# Reading a nanobody interface through its mutants

The target was a putative 2'-deoxynucleoside 5'-phosphate N-hydrolase 1 from Bacillaceae.

Target sequence: MKIYFAGSIRGGRQDVDRYQELITLLKSYGEVLTEHVGDYSLSVAGQHQLDDVFIHDRDLEWLNSSDLIVAETSVPSLGVGYEIANAEFAGIPIFVLHRKGTNQISAMIHGSKNIEFHEYSTLDEAKELLKNRLEGHKVGQK

Starting nanobody, numbered sequentially along the chain: QVQLQESGGGLVQAGGSLRLSCAASGNTYDIRRLGWYRQAPGKEREFVAAININGYTRYADSVKGRFTISRDNAKNTVYLQMNSLKPEDTAVYYCASGSGEYWGQGTQVTVSS

Backbone model:
């Protein structure tokens, strides 16, 4: 299984740590494709080291090559929204995690019937939602 | 609703080739990514290959270089070209939607030695 993880590169240290915890969990279920490789030097500075066309084309190739997108939307991001829209167009299953009590998620994401959307309060809750999705999805009997 | 109908299975000697077809109809979103899965007797169903509407493909390691997935978007049909077949490829082959929600009835592929 290949999983694309999307999350804002503009978040703070707590967001980066949360992303790494989620990515580590997802790696127990398959190969994870993501910009969030655990190198804090790649936040804003990493974007300036790579050509925008290269980043765009690589990330869309990763996304299109995936069986599932997991998007963390608690920190608003035009890039994450763009990735979600491309996944929806490509027919790739979409699983969104949004932390309660942050900003209001866009109706464009929350209103889509093709997006599995979950709010969570704690990181442990987010991990449990992912486990249920990945362990409960298709054991091949249907 | 989505309907998926496989065809093209059969009996073939090891080293031979078969081409499977999956005709899809129904909700356009649910057929944008289609895949092939297989189930051998006494084993769990396993992933074989997938293709999305943009033409991107994914393959299981066990079939890379031998199997090719393709699609005709005008016909909503996905094909699995299976070359260099081995006895281990013997299974029922299922077409499925990318979500895993919709499945075909399956087509038997038997590879004799």
């Amino acid at each position: 299984m290949k999983i694309y993880f999307a999350g804002s590169i503009r978040g703070g240290r707590q967001d980066v740590d949360r992303y790494q915890e989620l990515i580590t969990l997802l790696k127990s279920y398959g190969e994870v494709l993501t910009e969030h490789v655990g190198d804090y030097s790649l936040s804003v500075a990493g974007q300036h080291q790579l050509d925008d066309v290269f980043i765009h084309d690589r990330d869309l190739e990763w996304l299109n090559s995936s069986d599932l997108i997991v998007a963390e939307t608690s920190v608003p991001s035009l890039g994450v929204g763009y990735e979600i829209a491309n996944a929806e167009f490509a027919g790739i299953p979409i699983f969104v995690l949004h932390r309660k009590g942050t900003n209001q998620i866009s109706a464009m994401i929350h209103g889509s019937k093709n997006i599995e959307f979950h709010e969570y309060s704690t990181l442990d809750e987010a991990k449990e939602l992912l486990k249920n999705r990945l362990e409960g999805h298709k054991v091949g009997q249907k | 609703q989505v309907q998926l109908q496989e065809s093209g299975g059969g009996l073939v000697q090891a080293g031979g080739s078969l081409r499977l077809s999956c005709a899809a109809s129904g909700n356009t979103y649910d057929i944008r990514r289609l895949g092939w899965y297989r189930q051998a007797p006494g084993k769990e169903r396993e992933f074989v290959a997938a293709i999305n509407i943009n033409g991107y493909t994914r393959y299981a390691d066990s079939v890379k270089g031998r199997f090719t997935i393709s699609r005709d978007n005008a016909k909503n049909t996905v094909y699995l070209q299976m070359n260099s077949l081995k006895p281990e490829d013997t299974a029922v082959y299922y077409c499925a939607s990318g979500s895993g929600e919709y499945w075909g009835q399956g087509t038997q592929v038997t590879v004799s030695s």

Every structure and binding effect described here was computed, not measured.

## 1. R33K

We began in the nanobody's CDR1, where R33 formed a salt bridge with target D67 and lay against G91 and I92. Swapping it for lysine was predicted to weaken binding greatly, leaving no reliable pose. Lysine kept the positive charge, so the site probably also needed arginine's reach or its flat guanidinium group.

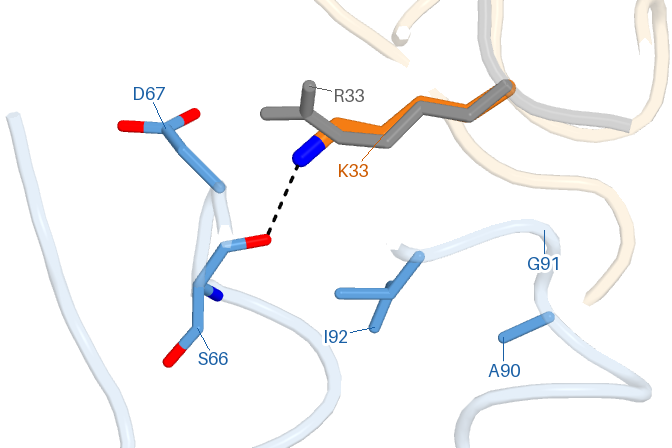
R33K near target D67, G91 and I92, with the old side chain gray, the new one orange and target residues blue. The close-ups each come from a single predicted structure, whose polar contacts are dashed; the text counts only contacts that most of the models share.

## 2. R32N/R33Y/I53R

This mutant changed R33 along with R32, which hydrogen-bonded to the target backbone at E88 and F89, and CDR2's I53, which touched target A90. Predicted binding was severely impaired, and the complex could not be placed with confidence. Losing R33 may have been enough, though the mutations were not separated.

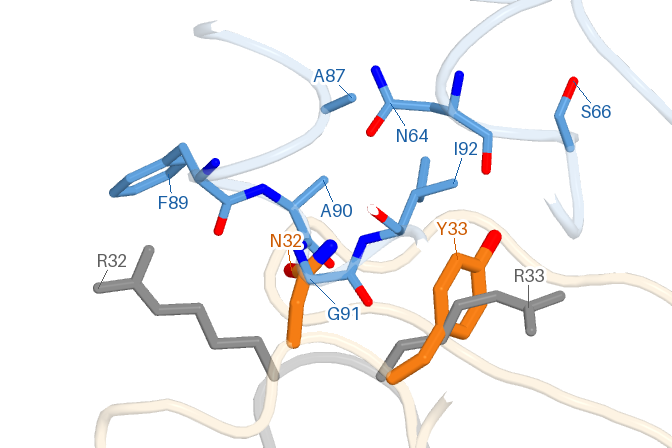
R32N and R33Y, laid onto the earlier pose, near target F89, A90, G91 and I92.

## 3. I53M/S99N

Besides I53 on target A90, this pair involved CDR3's S99, which only grazed target P93. Together the mutations were predicted to impair binding. With no dependable pose, the cause stayed unclear, and the starting design remained the baseline.

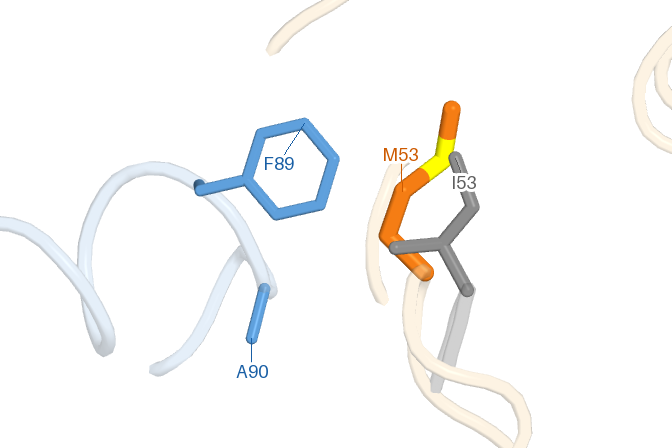
I53M beside target F89 and A90.

## 4. Y29R/Y56G

Y29 in CDR1 rested on target E88, G91 and N114 and hydrogen-bonded to the N114 backbone, while Y56 in CDR2 covered the target's helical E61 and N64. Replacing both was predicted to weaken binding. The pose became uncertain, plausibly because neither arginine nor glycine supplied a broad aromatic face.

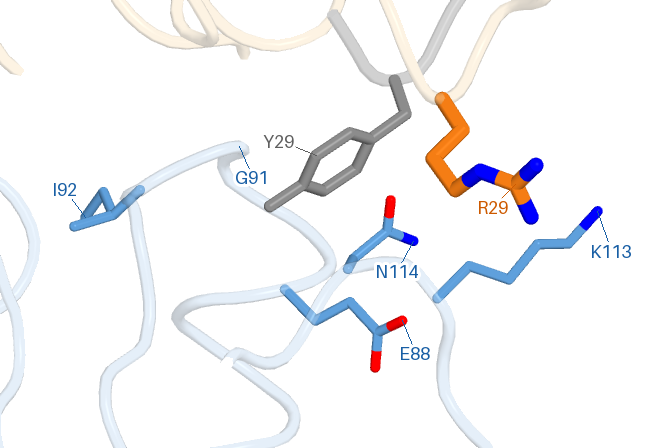
Y29R near target E88, G91 and N114.

## 5. G98S

In CDR3, G98 made only glancing contact with the target's loop residue P93. Serine here was predicted to improve binding, and this mutant became the baseline. S98 settled against P93, suggesting that a small side chain filled spare room. Elsewhere, nanobody Y29 lost contact with target G91, and R58 no longer sat close to the like-charged target K2.

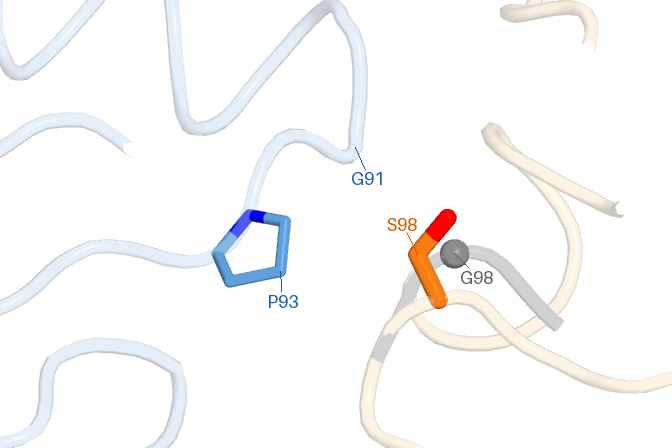
G98S beside target G91 and P93.

## 6. N27I/R58N

N27 in CDR1 had no lasting contact with the target, whereas R58 in CDR2 lay against target K2 and formed a salt bridge with D67. The pair was predicted to weaken binding sharply. I27 made no lasting contact either, and N58 hydrogen-bonded to the target's S65 backbone. That neutral bond was probably a poor substitute for the salt bridge.

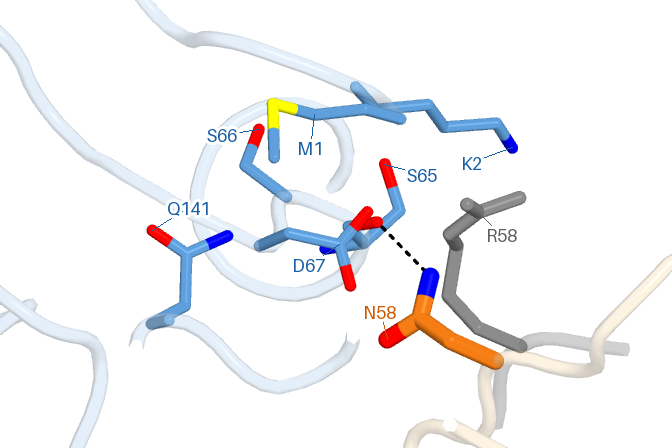
R58N near target K2, S65 and D67.

## 7. N52V/I53P

In CDR2, N52 hydrogen-bonded to both the side chain and backbone of target N64 and touched A90, while I53 brushed F89 and A90. The prediction was for much weaker binding, with no trustworthy pose. Valine could not reproduce the amide's hydrogen bonds, and proline may have distorted the loop.

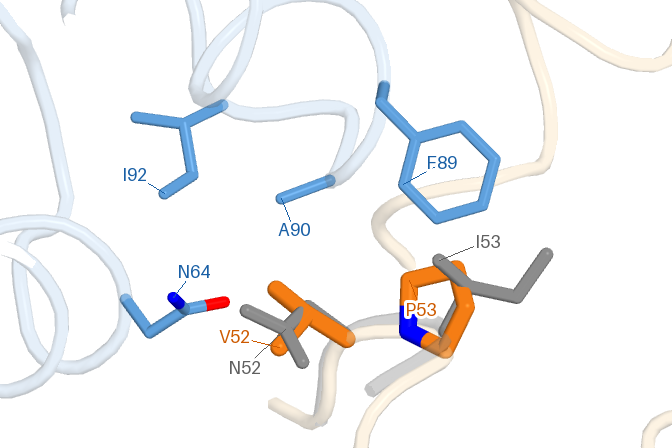
N52V and I53P, laid onto the earlier pose, near target N64, F89 and A90.

## 8. Y29F/S99I/E101D

Here Y29 touched target E88 and N114, with a hydrogen bond to the latter's backbone. In CDR3, S99 skimmed target P93 and E101 had no steady partner. The combination was predicted to impair binding, so the baseline stood.

F29 lost the hydrogen bond but added target G91, I99 reached M1, D67 and H137, and D101 formed a salt bridge with R133. However, nanobody R32 stopped packing against F89, and R33 against G91 and I92. The CDR3 gains may have come at the expense of CDR1's fit.

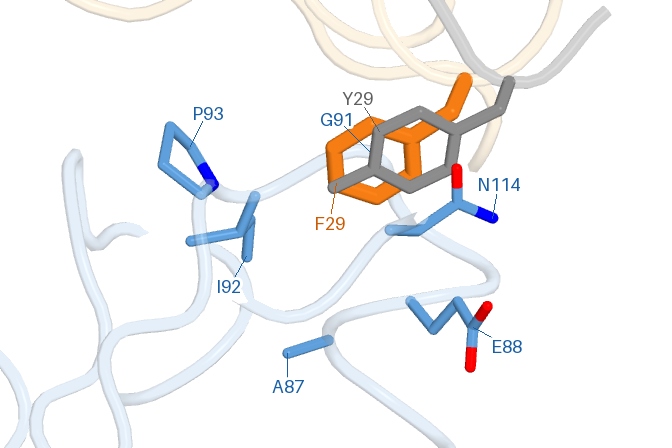
Y29F near target E88, G91 and N114.

## 9. R33H/N52Y/S99F

Aromatic rings replaced R33, the partner of target D67, N52, the partner of N64, and the lightly engaged S99. This was predicted to impair binding heavily. No credible pose emerged, perhaps because a salt bridge and hydrogen bonds were surrendered just as bulk was added.

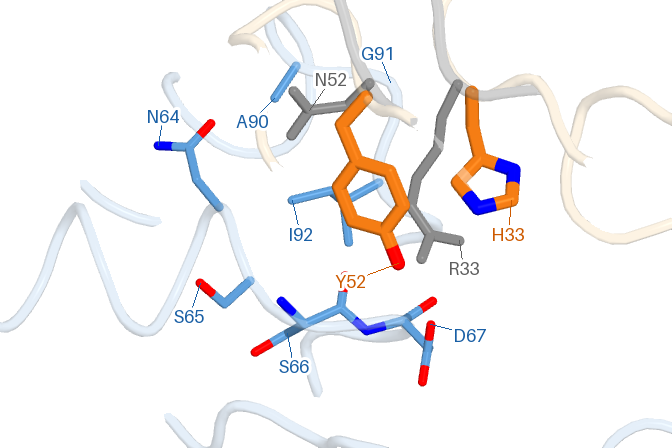
R33H and N52Y, laid onto the earlier pose, near target N64, D67, G91 and I92.

## 10. N54V

Like N52, CDR2's N54 hydrogen-bonded to target N64. Valine alone was predicted to weaken binding substantially, and the pose was no longer well defined. Since valine's side chain can neither donate nor accept a hydrogen bond, the result suggested that this polar contact mattered.

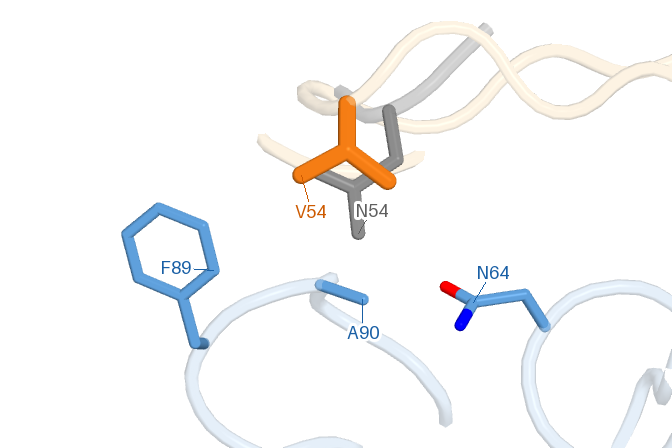
N54V near target N64, F89 and A90.

## 11. I53Q/R58H

I53 lightly touched target F89 and A90, and R58 contacted K2 and paired with D67. Changing both was predicted to impair binding markedly, without a reliable pose. Histidine, shorter and mostly neutral, probably could not maintain the salt bridge, although glutamine may have contributed too.

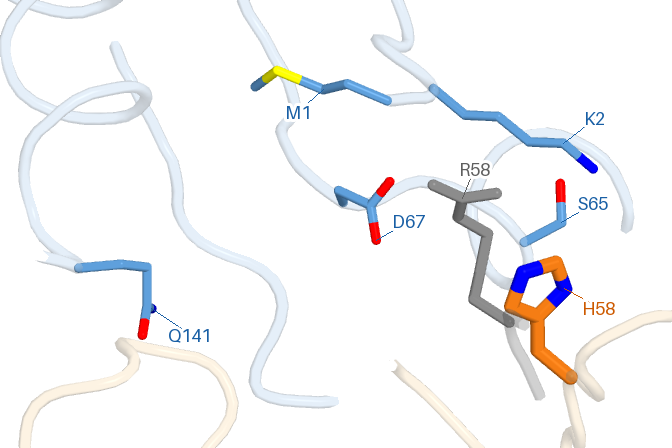
R58H near target K2, S65 and D67.

## 12. Y29F/S98G/S99I

The nanobody's Y29 still contacted target E88 and N114, S98 rested on P93, and S99 just reached it. These mutations, including the return to glycine, were predicted to strengthen binding and were all carried forward.

F29 traded the hydrogen bond for contact with target G91, and G98 eased away from P93. I99 lay against M1, D67, R133 and H137, while nanobody E101 gained a salt bridge with R133. R32 lost its F89 contacts and R58 some packing against D67, but R33 kept its hold. Mutant 8 differed only in having S98 and D101, so the value of F29 and I99 apparently depended on their neighbours.

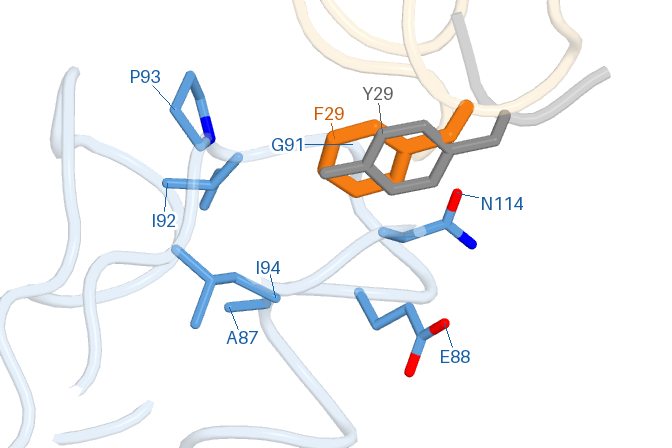
Y29F among target E88, G91, I92 and N114.

## 13. F29Y/N54L

F29 sat against target E88, G91 and N114, and N54 hydrogen-bonded to N64. For this pair, binding was predicted to weaken considerably.

Y29 lost G91, and L54 only brushed N64 and A90. Nanobody N52 also lost its bond to the N64 backbone, while R32's backbone partner shifted from target E88 to F89. Earlier baselines had tolerated Y29, and N54V had already fared badly, so leucine was the likelier cause.

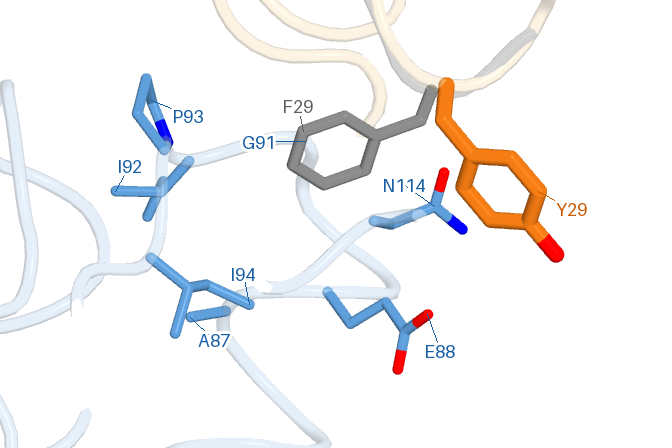
F29Y near target E88, G91 and N114.

## 14. R33L/R58F

Both nanobody arginines formed salt bridges with target D67. R33 also touched G91 and I92 and hydrogen-bonded to the S66 backbone, and R58 touched K2. Hydrophobic replacements were predicted to impair binding drastically. The pose was unresolved, consistent with D67 being left without a countercharge.

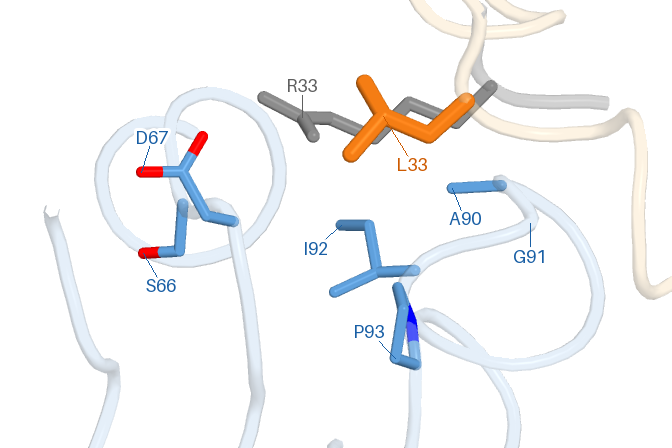
R33L, laid onto the earlier pose, near target S66, D67, G91 and I92.

## 15. R32L/E101D

R32 hydrogen-bonded to the target's E88 backbone and touched G91, while E101 paired with target R133. This mutant was predicted to improve binding and became the new baseline.

L32 nestled against A90 and G91, and the shorter D101 kept the salt bridge. Nanobody R58 regained packing against D67, while N52 lost contact with A90. Leucine plausibly suited this small nonpolar patch at the end of a target helix, but neither mutation was tested alone.

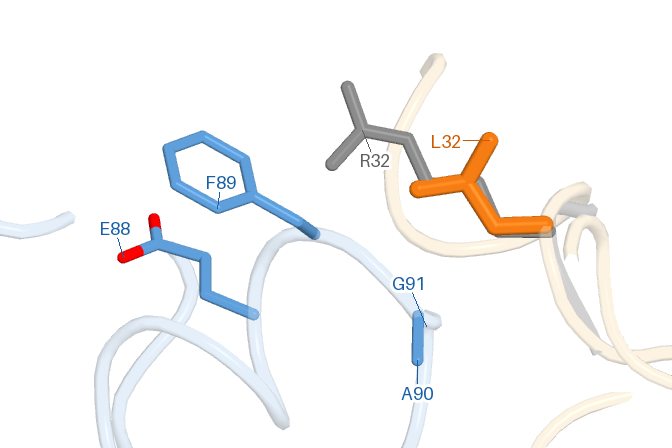
R32L beside target E88, F89, A90 and G91.

## 16. L32Y

Tyrosine next replaced the leucine lying on target A90 and G91. The change was predicted to weaken binding, so leucine stayed. Y32 kept those contacts and added F89, so the contacts did not explain the loss. The larger, hydroxyl-bearing ring may simply have fitted less comfortably.

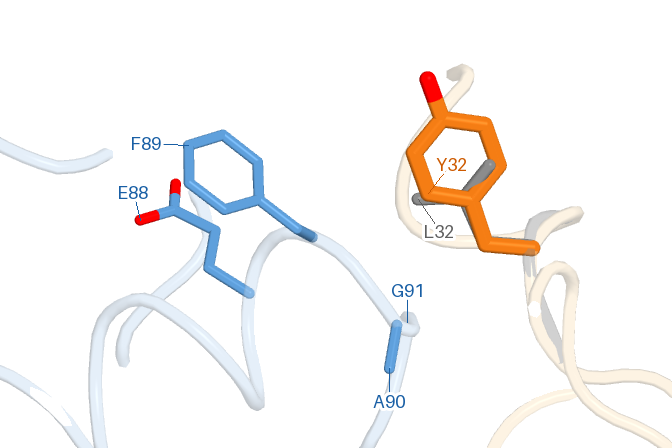
L32Y beside target F89, A90 and G91.

## 17. F29V

The ring of nanobody F29 now spanned target E88, G91, I92 and N114. Shrinking it to valine was predicted to impair binding severely, and no convincing pose remained. Valine was hydrophobic too, but probably too short to cover that surface.

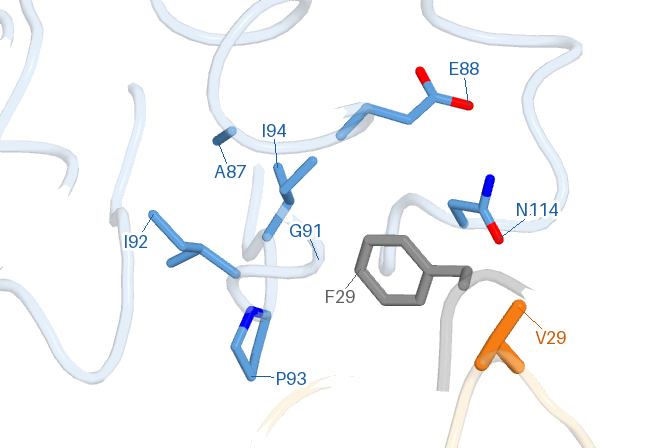
F29V near target E88, G91, I92 and N114.

## The resulting design

The best design overall was mutant 15, which differed from the start by Y29F/R32L/S99I/E101D. Its interface was modelled with confidence, and it was predicted to bind far more strongly than the starting nanobody.

Final sequence: QVQLQESGGGLVQAGGSLRLSCAASGNTFDILRLGWYRQAPGKEREFVAAININGYTRYADSVKGRFTISRDNAKNTVYLQMNSLKPEDTAVYYCASGIGDYWGQGTQVTVSS

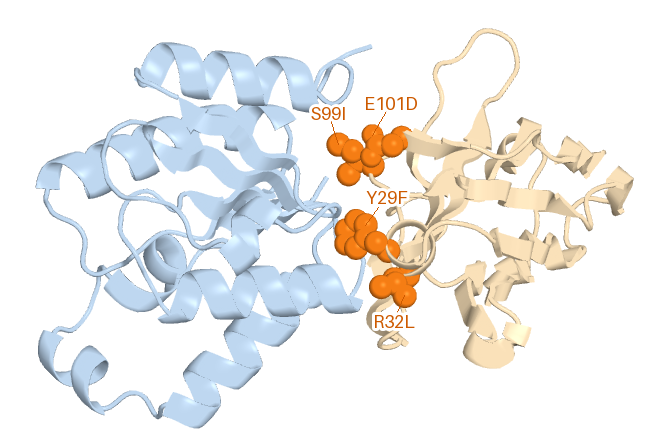
The whole final complex, with the target pale blue, the nanobody pale orange and the side chains that differ from the start as orange spheres.

## What this target wanted

The predictions favored a polar core, with nanobody arginines at 33 and 58 facing target D67 and asparagines at 52 and 54 hydrogen-bonding to target N64. Every mutant that changed one of these was predicted to bind far more weakly. The evidence was clearest at 33 and 54, which were each mutated alone.

Around that core, they favored nonpolar side chains of the right size on the nanobody. Position 29 took an aromatic ring over target E88, G91 and N114, and position 32 took leucine on A90 and G91. I53 on target A90 and Y56 on E61 and N64 were retained, though they were only ever changed alongside other residues. In CDR3, the favored combination was glycine at 98, isoleucine at 99 against target M1, D67, R133 and H137, and an acidic residue at 101 facing R133.

The changes to avoid, by these predictions, were lysine at 33, hydrophobic replacements in the polar core, valine at 29 and tyrosine in place of L32. Added contacts did not guarantee stronger predicted binding, and mutations that were favored in one combination could be disfavored in another.